A nanobody against a phosphate hydrolysis protein from Loigolactobacillus bifermentans

The target sequence: MALVLGLLLHYYLKRKQPVDETVPTASPERLAHYRSLGMSNADIRFFRSTMQTAAQQIEQLETNMAAAPKLKAIELHDEPVQVSQATFKALVQTPQKLTVAADFLYRHLPRLVQLSQDYLAISQHTVKDKDTYTVLSESAALITELAQTLKADYQQVVADDQADLAVNMQLAREELAKANAEKEPSDNDRN

The starting nanobody: QVKLEESGGGLVQAGGSLRLSCAASGSLINIDSIGWFRQAPGKEREFVADINLINGNTYYADSVKGRFTIYRDNYKNTVYLQMNSLKPEDTAVYYCNAKHLFKSEGYWGQGTQVTVSS

Modelled complex:
């Protein structure tokens, strides 16, 4: 809800501003794709800013998850970096899905980056007591829970793709059945 | 930051084959596509082939369609250019290029020489 209002206000304000001077842009093919989806230059600029922030956070997460044995184990098992990259790629292909990815973009990914950074900072303390190890263990459990939350975020982003495939499969089955029915009456009439 | 390292160039007779490799290091999250350009002496750099990392689509210059194949190995972050039925006209320095999602300037490798003798 708040992301939708933020997008609408951003969109409204950007339409009233003069067009910015020429700024280096994405590949011609990527820009053509976005324009074919009806995105204005302001829409494209907002999308890029949002995705550049996400890309930086995913890069930081990748660094963090590789920096300690416990975090490496979480990446091997729950793959929060790979899942974040897959969600990012889905949004790059279909920017309209930004609204369903709001929790991923503004809450879950940034929080996971922060938790993994805090874990690393504490894990590097020279002196660690029992309370320190308790905090590290609890932090790792929260990191694991957030990694599972990222999987749910991804599933929400790709849910419409599955529904679209199911519809297209049903249409293809109907076209094949129609074509076969037309052939069979014609073949049977020959005898 | 992405770094590109080409390999696989060399001398080959017309009709022969070579496979070029472009090994990418660094995060590819901001990369739209990886591909190949070539530059013969005294000529401008020209597009050869490209593979999009988001959707997997491939694109070829007309002069190489049917002879060259671009593909990637996700496990090694490596893009390959298989060059078959090579002609003397294919002689050039081949450069790997990575196009950025959000910038007009991308990343370039140092190049690898391909020489096709008649």
């Amino acid at each position: 809800m708040a992301l939708v209002l933020g997008l609408l206000l951003h969109y409204y304000l950007k339409r009233k501003q003069p067009v910015d001077e020429t700024v280096p842009t994405a590949s011609p093919e990527r820009l053509a794709h976005y324009r074919s989806l009806g995105m204005s230059n302001a829409d494209i600029r907002f999308f890029r800013s949002t995705m550049q922030t996400a890309a930086q956070q995913i890069e930081q997460l990748e660094t963090n998850m590789a920096a300690a044995p416990k975090l490496k184990a979480i990446e091997l098992h729950d793959e929060p970096v790979q899942v974040s990259q897959a969600t990012f790629k889905a949004l790059v292909q279909t920017p309209q899905k930004l609204t369903v990815a709001a929790d991923f973009l503004y809450r879950h990914l940034p929080r996971l980056v922060q938790l993994s950074q805090d874990y690393l900072a504490i894990s590097q303390h020279t002196v660690k007591d029992k309370d320190t190890y308790t905090v590290l263990s609890e932090s790792a459990a929260l990191i694991t829970e957030l990694a599972q939350t990222l999987k749910a975020d991804y599933q929400q982003v790709v849910a419409d793709d599955q529904a679209d495939l199911a519809v297209n499969m049903q249409l293809a089955r109907e076209e094949l059945a129609k074509a076969n029915a037309e052939k069979e009456p014609s073949d049977n009439d020959r005898n | 930051q992405v770094k590109l390292e080409e390999s696989g160039g060399g001398l080959v007779q017309a009709g022969g084959s070579l496979r070029l490799s472009c090994a990418a290091s660094g995060s590819l999250i901001n990369i739209d596509s990886i591909g190949w350009f070539r530059q013969a002496p005294g000529k401008e750099r020209e597009f050869v082939a490209d593979i999009n990392l988001i959707n997997g689509n491939t694109y070829y210059a007309d002069s190489v369609k049917g002879r060259f194949t671009i593909y990637r190995d996700n496990y090694k972050n490596t893009v390959y250019l298989q060059m078959n039925s090579l002609k003397p006209e294919d002689t050039a320095v081949y450069y790997c290029n990575a196009k950025h999602l959000f910038k007009s300037e991308g990343y370039w490798g140092q190049g690898t020489q391909v020489t096709v003798s008649s």

Our target was the 5-bromo-4-chloroindolyl phosphate hydrolysis protein of Loigolactobacillus bifermentans, or possibly one domain of it. Every structure and outcome you will meet here was computed, and none was measured. Residues are numbered sequentially along each chain, without an antibody numbering scheme.

The site was mostly helical, with a loop running from target Thr25 to Ser27 alongside. It offered nonpolar side chains such as Met51, Ala55, Phe88 and Val92, among charged ones such as Arg30, Arg48, Glu59 and Lys89.

In the starting model, the binder's CDR1 laid Ser27 against target Glu59 and Ile29 against target Ala55, Glu59, Gln85 and Phe88, while its Asp32 formed a salt bridge with target Arg30. In CDR2, the binder's Leu53 made a backbone hydrogen bond to target Lys89, and its Ile54 rested on target Val92. From CDR3, Leu101 met target Phe88 and Val92, and Phe102 met target Arg48, Met51, Gln52 and Phe88. The binder's framework Arg72 sat near the like charge of target Lys89.

A script chose the edits, all in the binder. Each mutant was compared with the parent, meaning the best design up to that point.

We begin in CDR2. Under L53I, the predicted interface became weaker, and the parent stayed. Binder Leu53 had hydrogen-bonded to target Lys89 through its backbone, whereas the mutant had no reliable pose. Isoleucine branches right beside the backbone, so it may have disturbed the local loop shape.

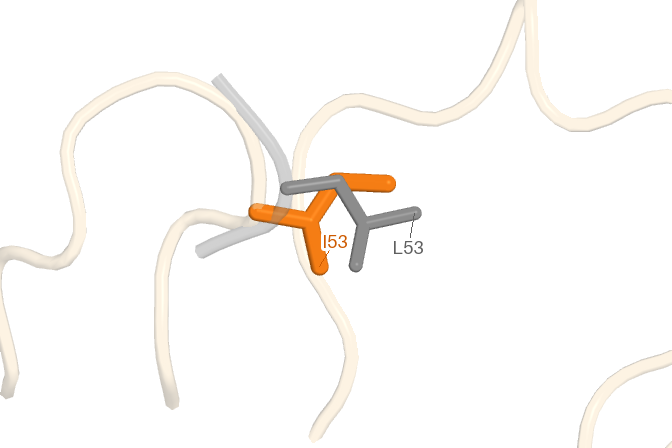
The L53I edit, with no target residue near enough to draw; in these close-ups the old side chain is gray, the new one orange and target residues blue. Only one of the repeated predictions is pictured each time, with dashes for its possible hydrogen bonds; a bond that most other predictions lack is treated as absent in the text.

N52I in CDR2, with K99P in CDR3, appeared to compromise predicted binding severely and was dropped. Binder Asn52 had only grazed target Arg30, and binder Lys99 had held no steady contact. The mutant could not be placed with confidence, which those meagre contacts did not explain. Either edit might have upset the binder's own loops.

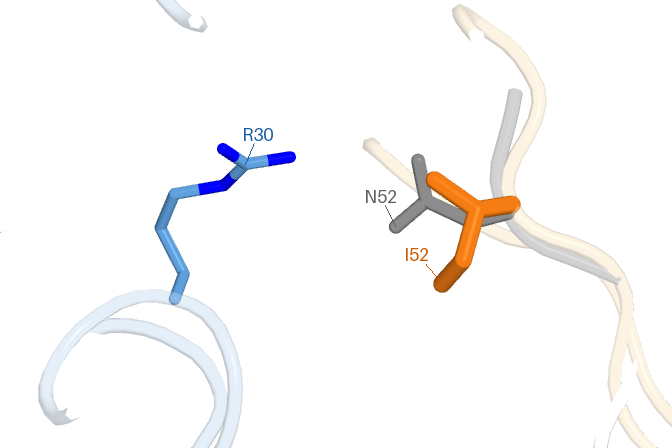
N52I near target Arg30, with the mutant laid onto the parent's pose.

The CDR1 pair I29V and D32Y seemed to diminish computed affinity greatly, and the parent was retained. Binder Ile29 had nestled against target Ala55, Glu59, Gln85 and Phe88, and binder Asp32 had paired with target Arg30. No dependable pose remained. Valine offers less nonpolar surface and tyrosine lacks the negative charge, so either could have been responsible.

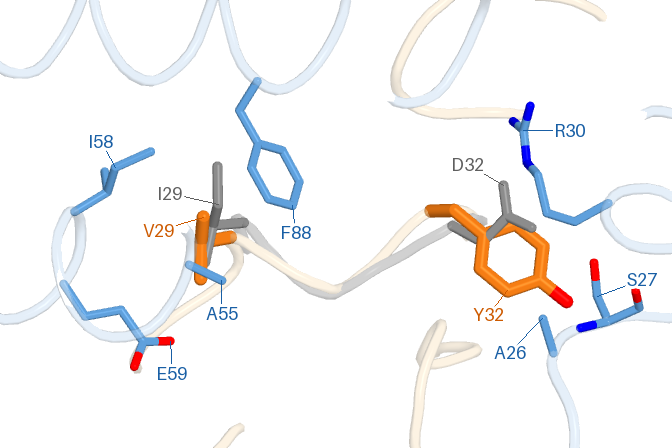
I29V and D32Y laid onto the parent's pose, among target residues including Arg30, Ala55, Glu59 and Phe88.

The next mutant combined N30S in CDR1 with S104P in CDR3; predicted binding was enhanced, and it became the parent. Binder Asn30 had brushed target Ala55 and Glu59, and serine brushed only Ala55. At binder position 104, proline settled against target Thr25, which serine had scarcely reached. A proline ring can both supply packing surface and stiffen a loop, though we could not divide the credit between the edits.

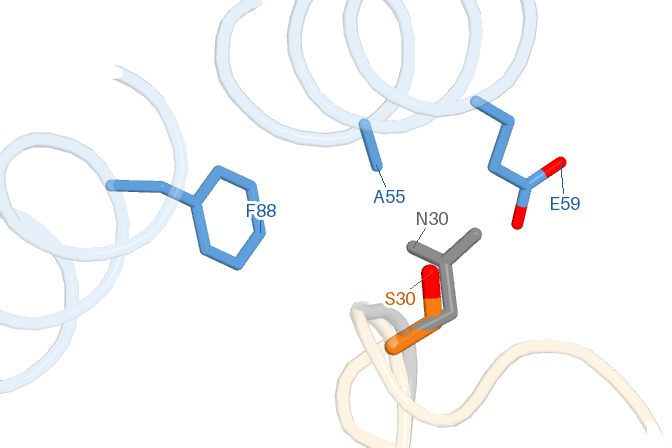
N30S beside target Ala55, Glu59 and Phe88.

On this prediction, D32H in CDR1 made binding weaker, so it was set aside. Histidine still lay against target Arg30 and hydrogen-bonded to it, but the aspartate's salt bridge was gone. Binder Phe102 also lost touch with target Phe88. A largely neutral side chain was apparently a poorer partner for this arginine than an acid.

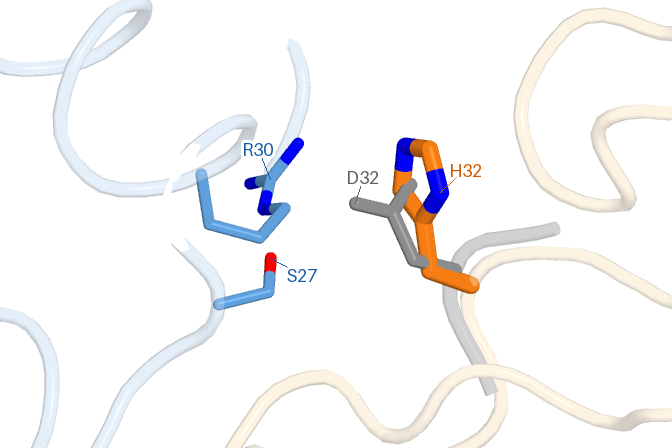
D32H with target Ser27 and Arg30.

Under S27K in CDR1 and F102K in CDR3, the modelled interface became far weaker, and neither edit was kept. Binder Ser27 had rested on target Glu59. Binder Phe102 had lain against target Arg48, Met51, Gln52 and Phe88, with backbone hydrogen bonds to target Thr25 and Arg48. The mutant found no convincing pose. Putting a positive charge into that partly greasy pocket, beside an arginine, was a plausible cause, although it was not tested alone.

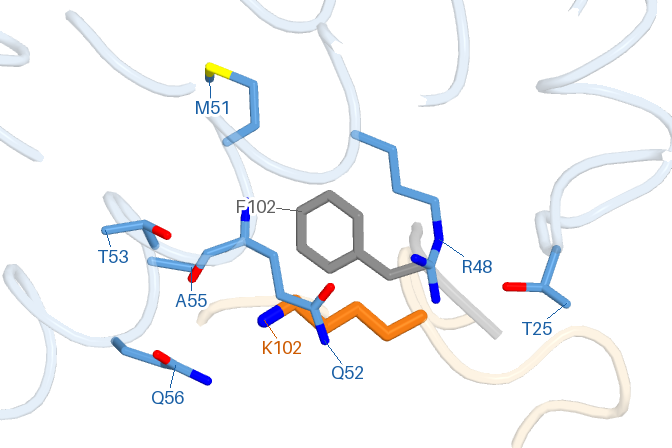
F102K laid onto the parent's pose, with target residues including Thr25, Arg48, Met51 and Gln52.

I54G with N55T, both in CDR2, appeared to compromise predicted binding badly, and the parent stood. Binder Ile54 had covered target Lys89, Val92 and Gln93, while glycine hardly reached even Gln93. At binder position 55, threonine skimmed target Gln93 just as asparagine had. Binder Phe102 also lost its backbone bond to target Thr25. The missing isoleucine side chain seemed the likelier culprit.

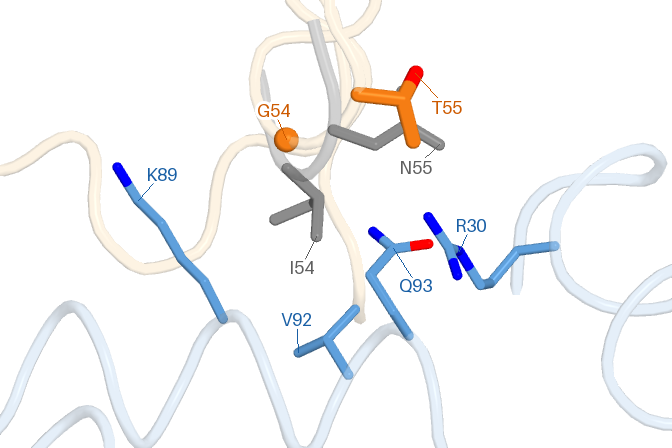
I54G and N55T facing target Arg30, Lys89, Val92 and Gln93.

I54V alone seemed to diminish computed affinity and was not adopted. Valine touched the same target residues as isoleucine, namely Lys89, Val92 and Gln93. It is one carbon smaller, so it presumably filled the space less snugly. That fitted the glycine mutant, with side-chain bulk at binder position 54 apparently mattering in both.

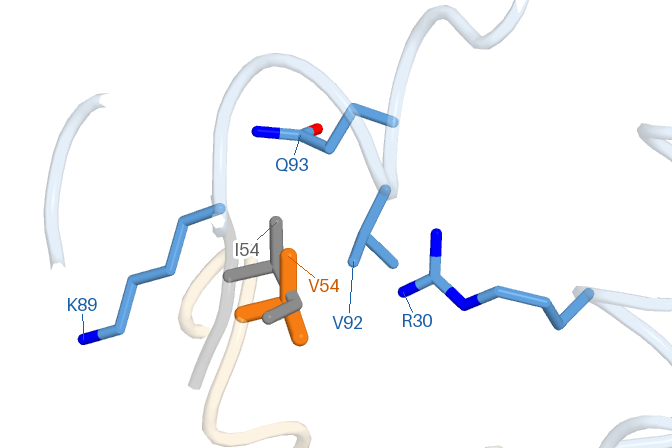
I54V facing target Arg30, Lys89, Val92 and Gln93.

Then came N52D in CDR2 with L101I in CDR3; predicted binding was sharply diminished, and both were discarded. Where binder Asn52 had merely grazed target Arg30, aspartate made a salt bridge, and binder Asp32 gained a hydrogen bond to target Ser27. But binder Leu101 had spanned target Arg30, Phe88 and Val92, and isoleucine kept only Val92. Binder Phe102 lost its backbone bond to target Arg48 as well. The new polar contacts may have been outweighed by a poorer CDR3 fit.

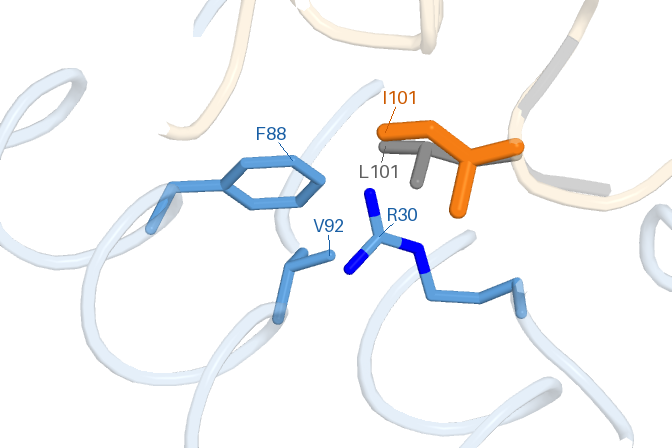
L101I with target Arg30, Phe88 and Val92.

On this prediction, S30H with D32E in CDR1 made binding much weaker, leaving the parent in place. Binder His30 pressed on target Ala55 and Gln56 and hydrogen-bonded to target Glu59, where serine had just brushed Ala55. Binder Glu32 kept the salt bridge to target Arg30 and packed against it. Elsewhere, binder Ile29 left target Glu59, binder Leu101 left target Val92, and binder Phe102 lost its bond to target Thr25. The larger side chains perhaps nudged the binder out of its seat.

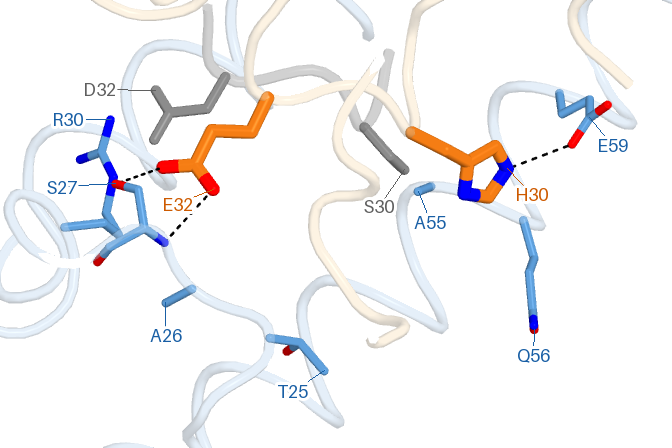
D32E and S30H with target residues including Arg30, Ala55, Gln56 and Glu59.

Under H100D in CDR3, the predicted interface became stronger, and this mutant took over as parent. Binder His100 had lightly touched target Ser27, and aspartate made no steady contact at all. Binder Ile29 even lost target Glu59, and binder Phe102 lost its bond to target Thr25. The contacts did not account for the gain. They did warn us that those same losses, seen earlier, need not have been harmful.

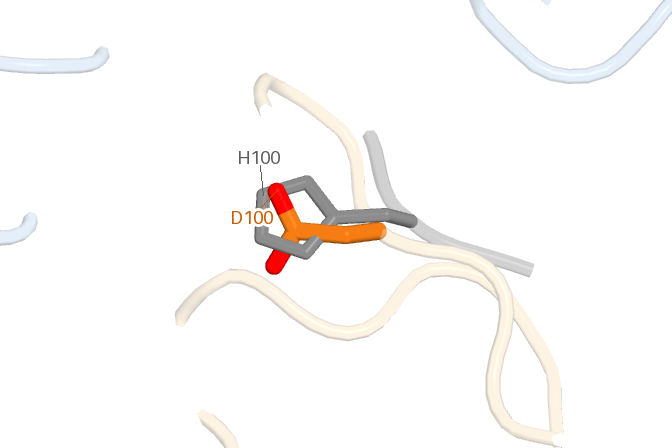
H100D, with no target residue near enough to draw.

N55S in CDR2 appeared to be about neutral for predicted binding, so the parent was unchanged. Asparagine and serine both only skimmed target Gln93. Binder position 55 seemed to lie at the rim, where one small polar residue could stand in for another.

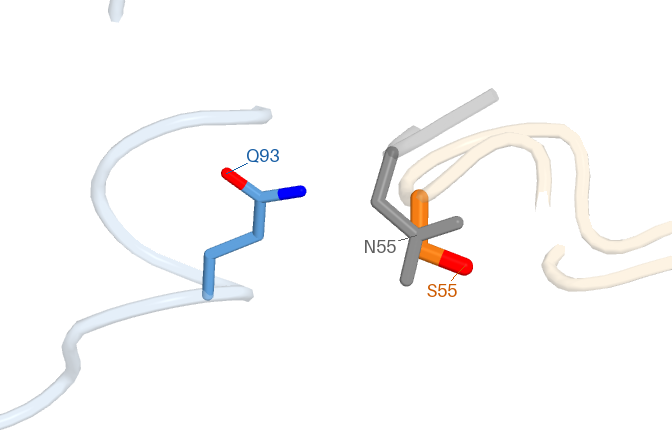
N55S beside target Gln93.

S27D in CDR1 seemed to diminish computed affinity steeply and was left behind. Like the serine before it, binder Asp27 lay against target Glu59, but now negative charge faced negative charge. Repulsion was the natural reading. The earlier lysine here had arrived with F102K, so it told us little about whether a positive charge would suit.

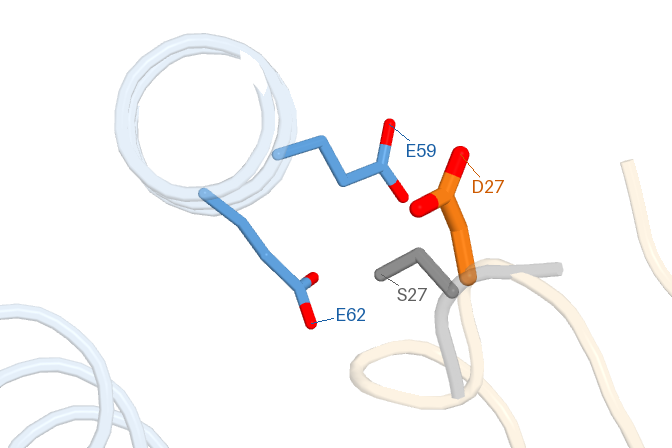
S27D with target Glu59 and Glu62.

Another mutant carried L53Y and Y59R in CDR2; predicted binding was enhanced, and both edits passed into the new parent. Binder Leu53 had by then only a faint contact with target Lys89, and tyrosine restored the backbone hydrogen bond. Unlike isoleucine, tyrosine does not branch beside the backbone, which may have suited the loop. Binder Tyr59 had made no steady contact, whereas arginine reached target Glu29 for a salt bridge. Either change, or both, could have helped.

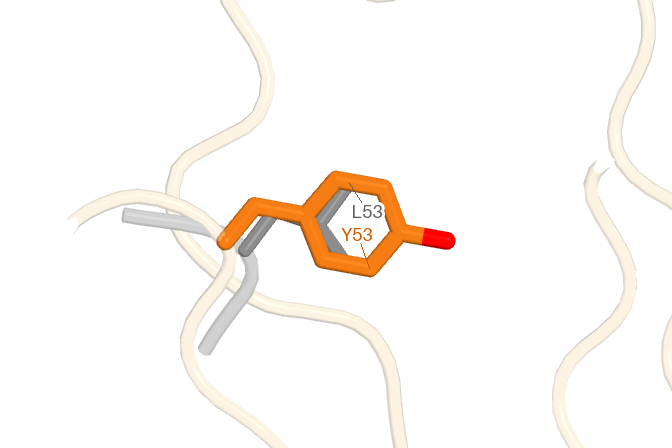
L53Y, with no target residue near enough to draw.

On this prediction, L101F with P104V in CDR3 made binding far weaker, and the parent held. Binder Phe101 kept target Arg30 but exchanged the leucine's Phe88 and Val92 for target Tyr34 and Arg48, with a backbone bond to the latter. Binder Val104 scarcely met target Thr25, where proline had packed, and binder Ile54 lost target Lys89. As with isoleucine at position 101, leaving target Phe88 accompanied the decline, though neither edit there was isolated.

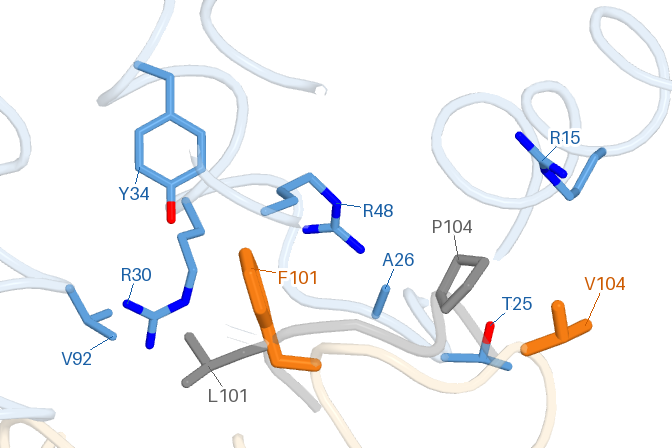
L101F and P104V with target residues including Thr25, Arg30, Tyr34, Arg48 and Val92.

Under N55S in CDR2 and F102I in CDR3, the modelled interface became much weaker, and the pair was rejected. Binder Asn55 had only skimmed target Gln93. Binder Phe102 had filled the space among target Arg48, Met51, Gln52, Ala55 and Phe88, and the mutant had no trustworthy pose. Since N55S had been about neutral on the previous parent, F102I was the probable cause. Hydrophobicity alone apparently could not replace the broad, flat ring.

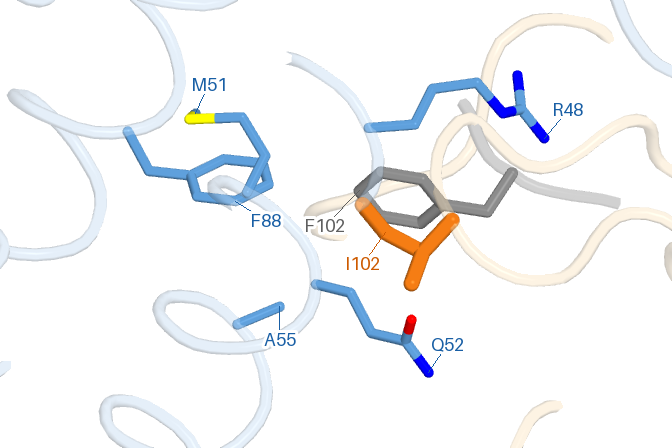
F102I laid onto the parent's pose, with target Arg48, Met51, Gln52, Ala55 and Phe88.

D32P in CDR1 appeared to compromise predicted binding heavily and was not kept. Binder Asp32 had held its salt bridge to target Arg30, and with proline no pose could be assigned confidently. Proline removes the charge and constrains the backbone, and both may have mattered.

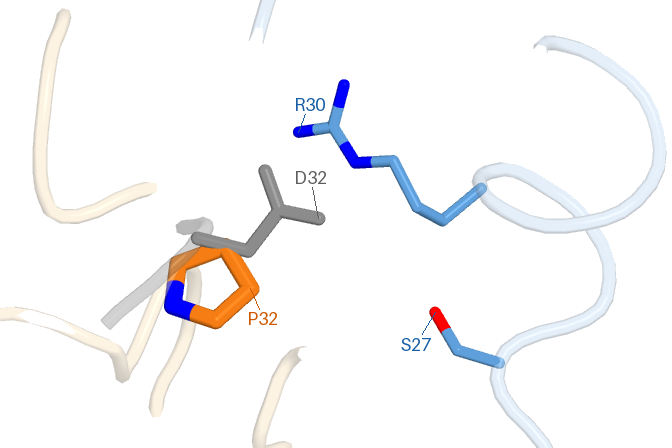
D32P laid onto the parent's pose, with target Ser27 and Arg30.

The best design overall was therefore the one carrying N30S, L53Y, Y59R, H100D and S104P. It was predicted to bind far better than the start, with a confidently modelled interface.

Its sequence: QVKLEESGGGLVQAGGSLRLSCAASGSLISIDSIGWFRQAPGKEREFVADINYINGNTRYADSVKGRFTIYRDNYKNTVYLQMNSLKPEDTAVYYCNAKDLFKPEGYWGQGTQVTVSS

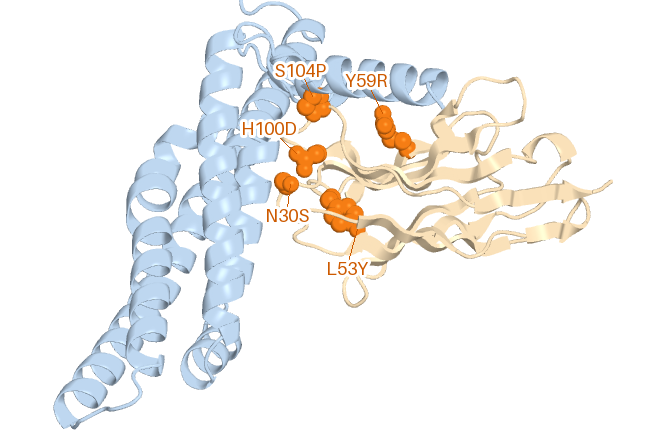
The whole final complex, with the target pale blue, the binder pale orange and side chains that differ from the start as orange spheres.

So what did this target want? The predictions favored a nonpolar centre around target Phe88 and Val92. That meant an aromatic ring at binder position 102, reaching toward target Arg48 and Met51, a leucine at 101, and isoleucines at 29 and 54. The evidence was most direct at 54, where even valine fell short, and the others were changed only in pairs.

Around that centre, they favored aspartate at binder position 32 for target Arg30, and a small neutral residue at binder 27 beside target Glu59. Binder Arg59 facing target Glu29, Tyr53 bonded to target Lys89, Pro104 on target Thr25 and the small Ser30 all came in favored pairs, while Asp100 helped for reasons the contacts left open. The predictions argued against an acid at binder 27, isoleucine at 53, giving up the charge at 32, and shrinking or reshaping the central nonpolar side chains, even when a mutant picked up new polar contacts along the way.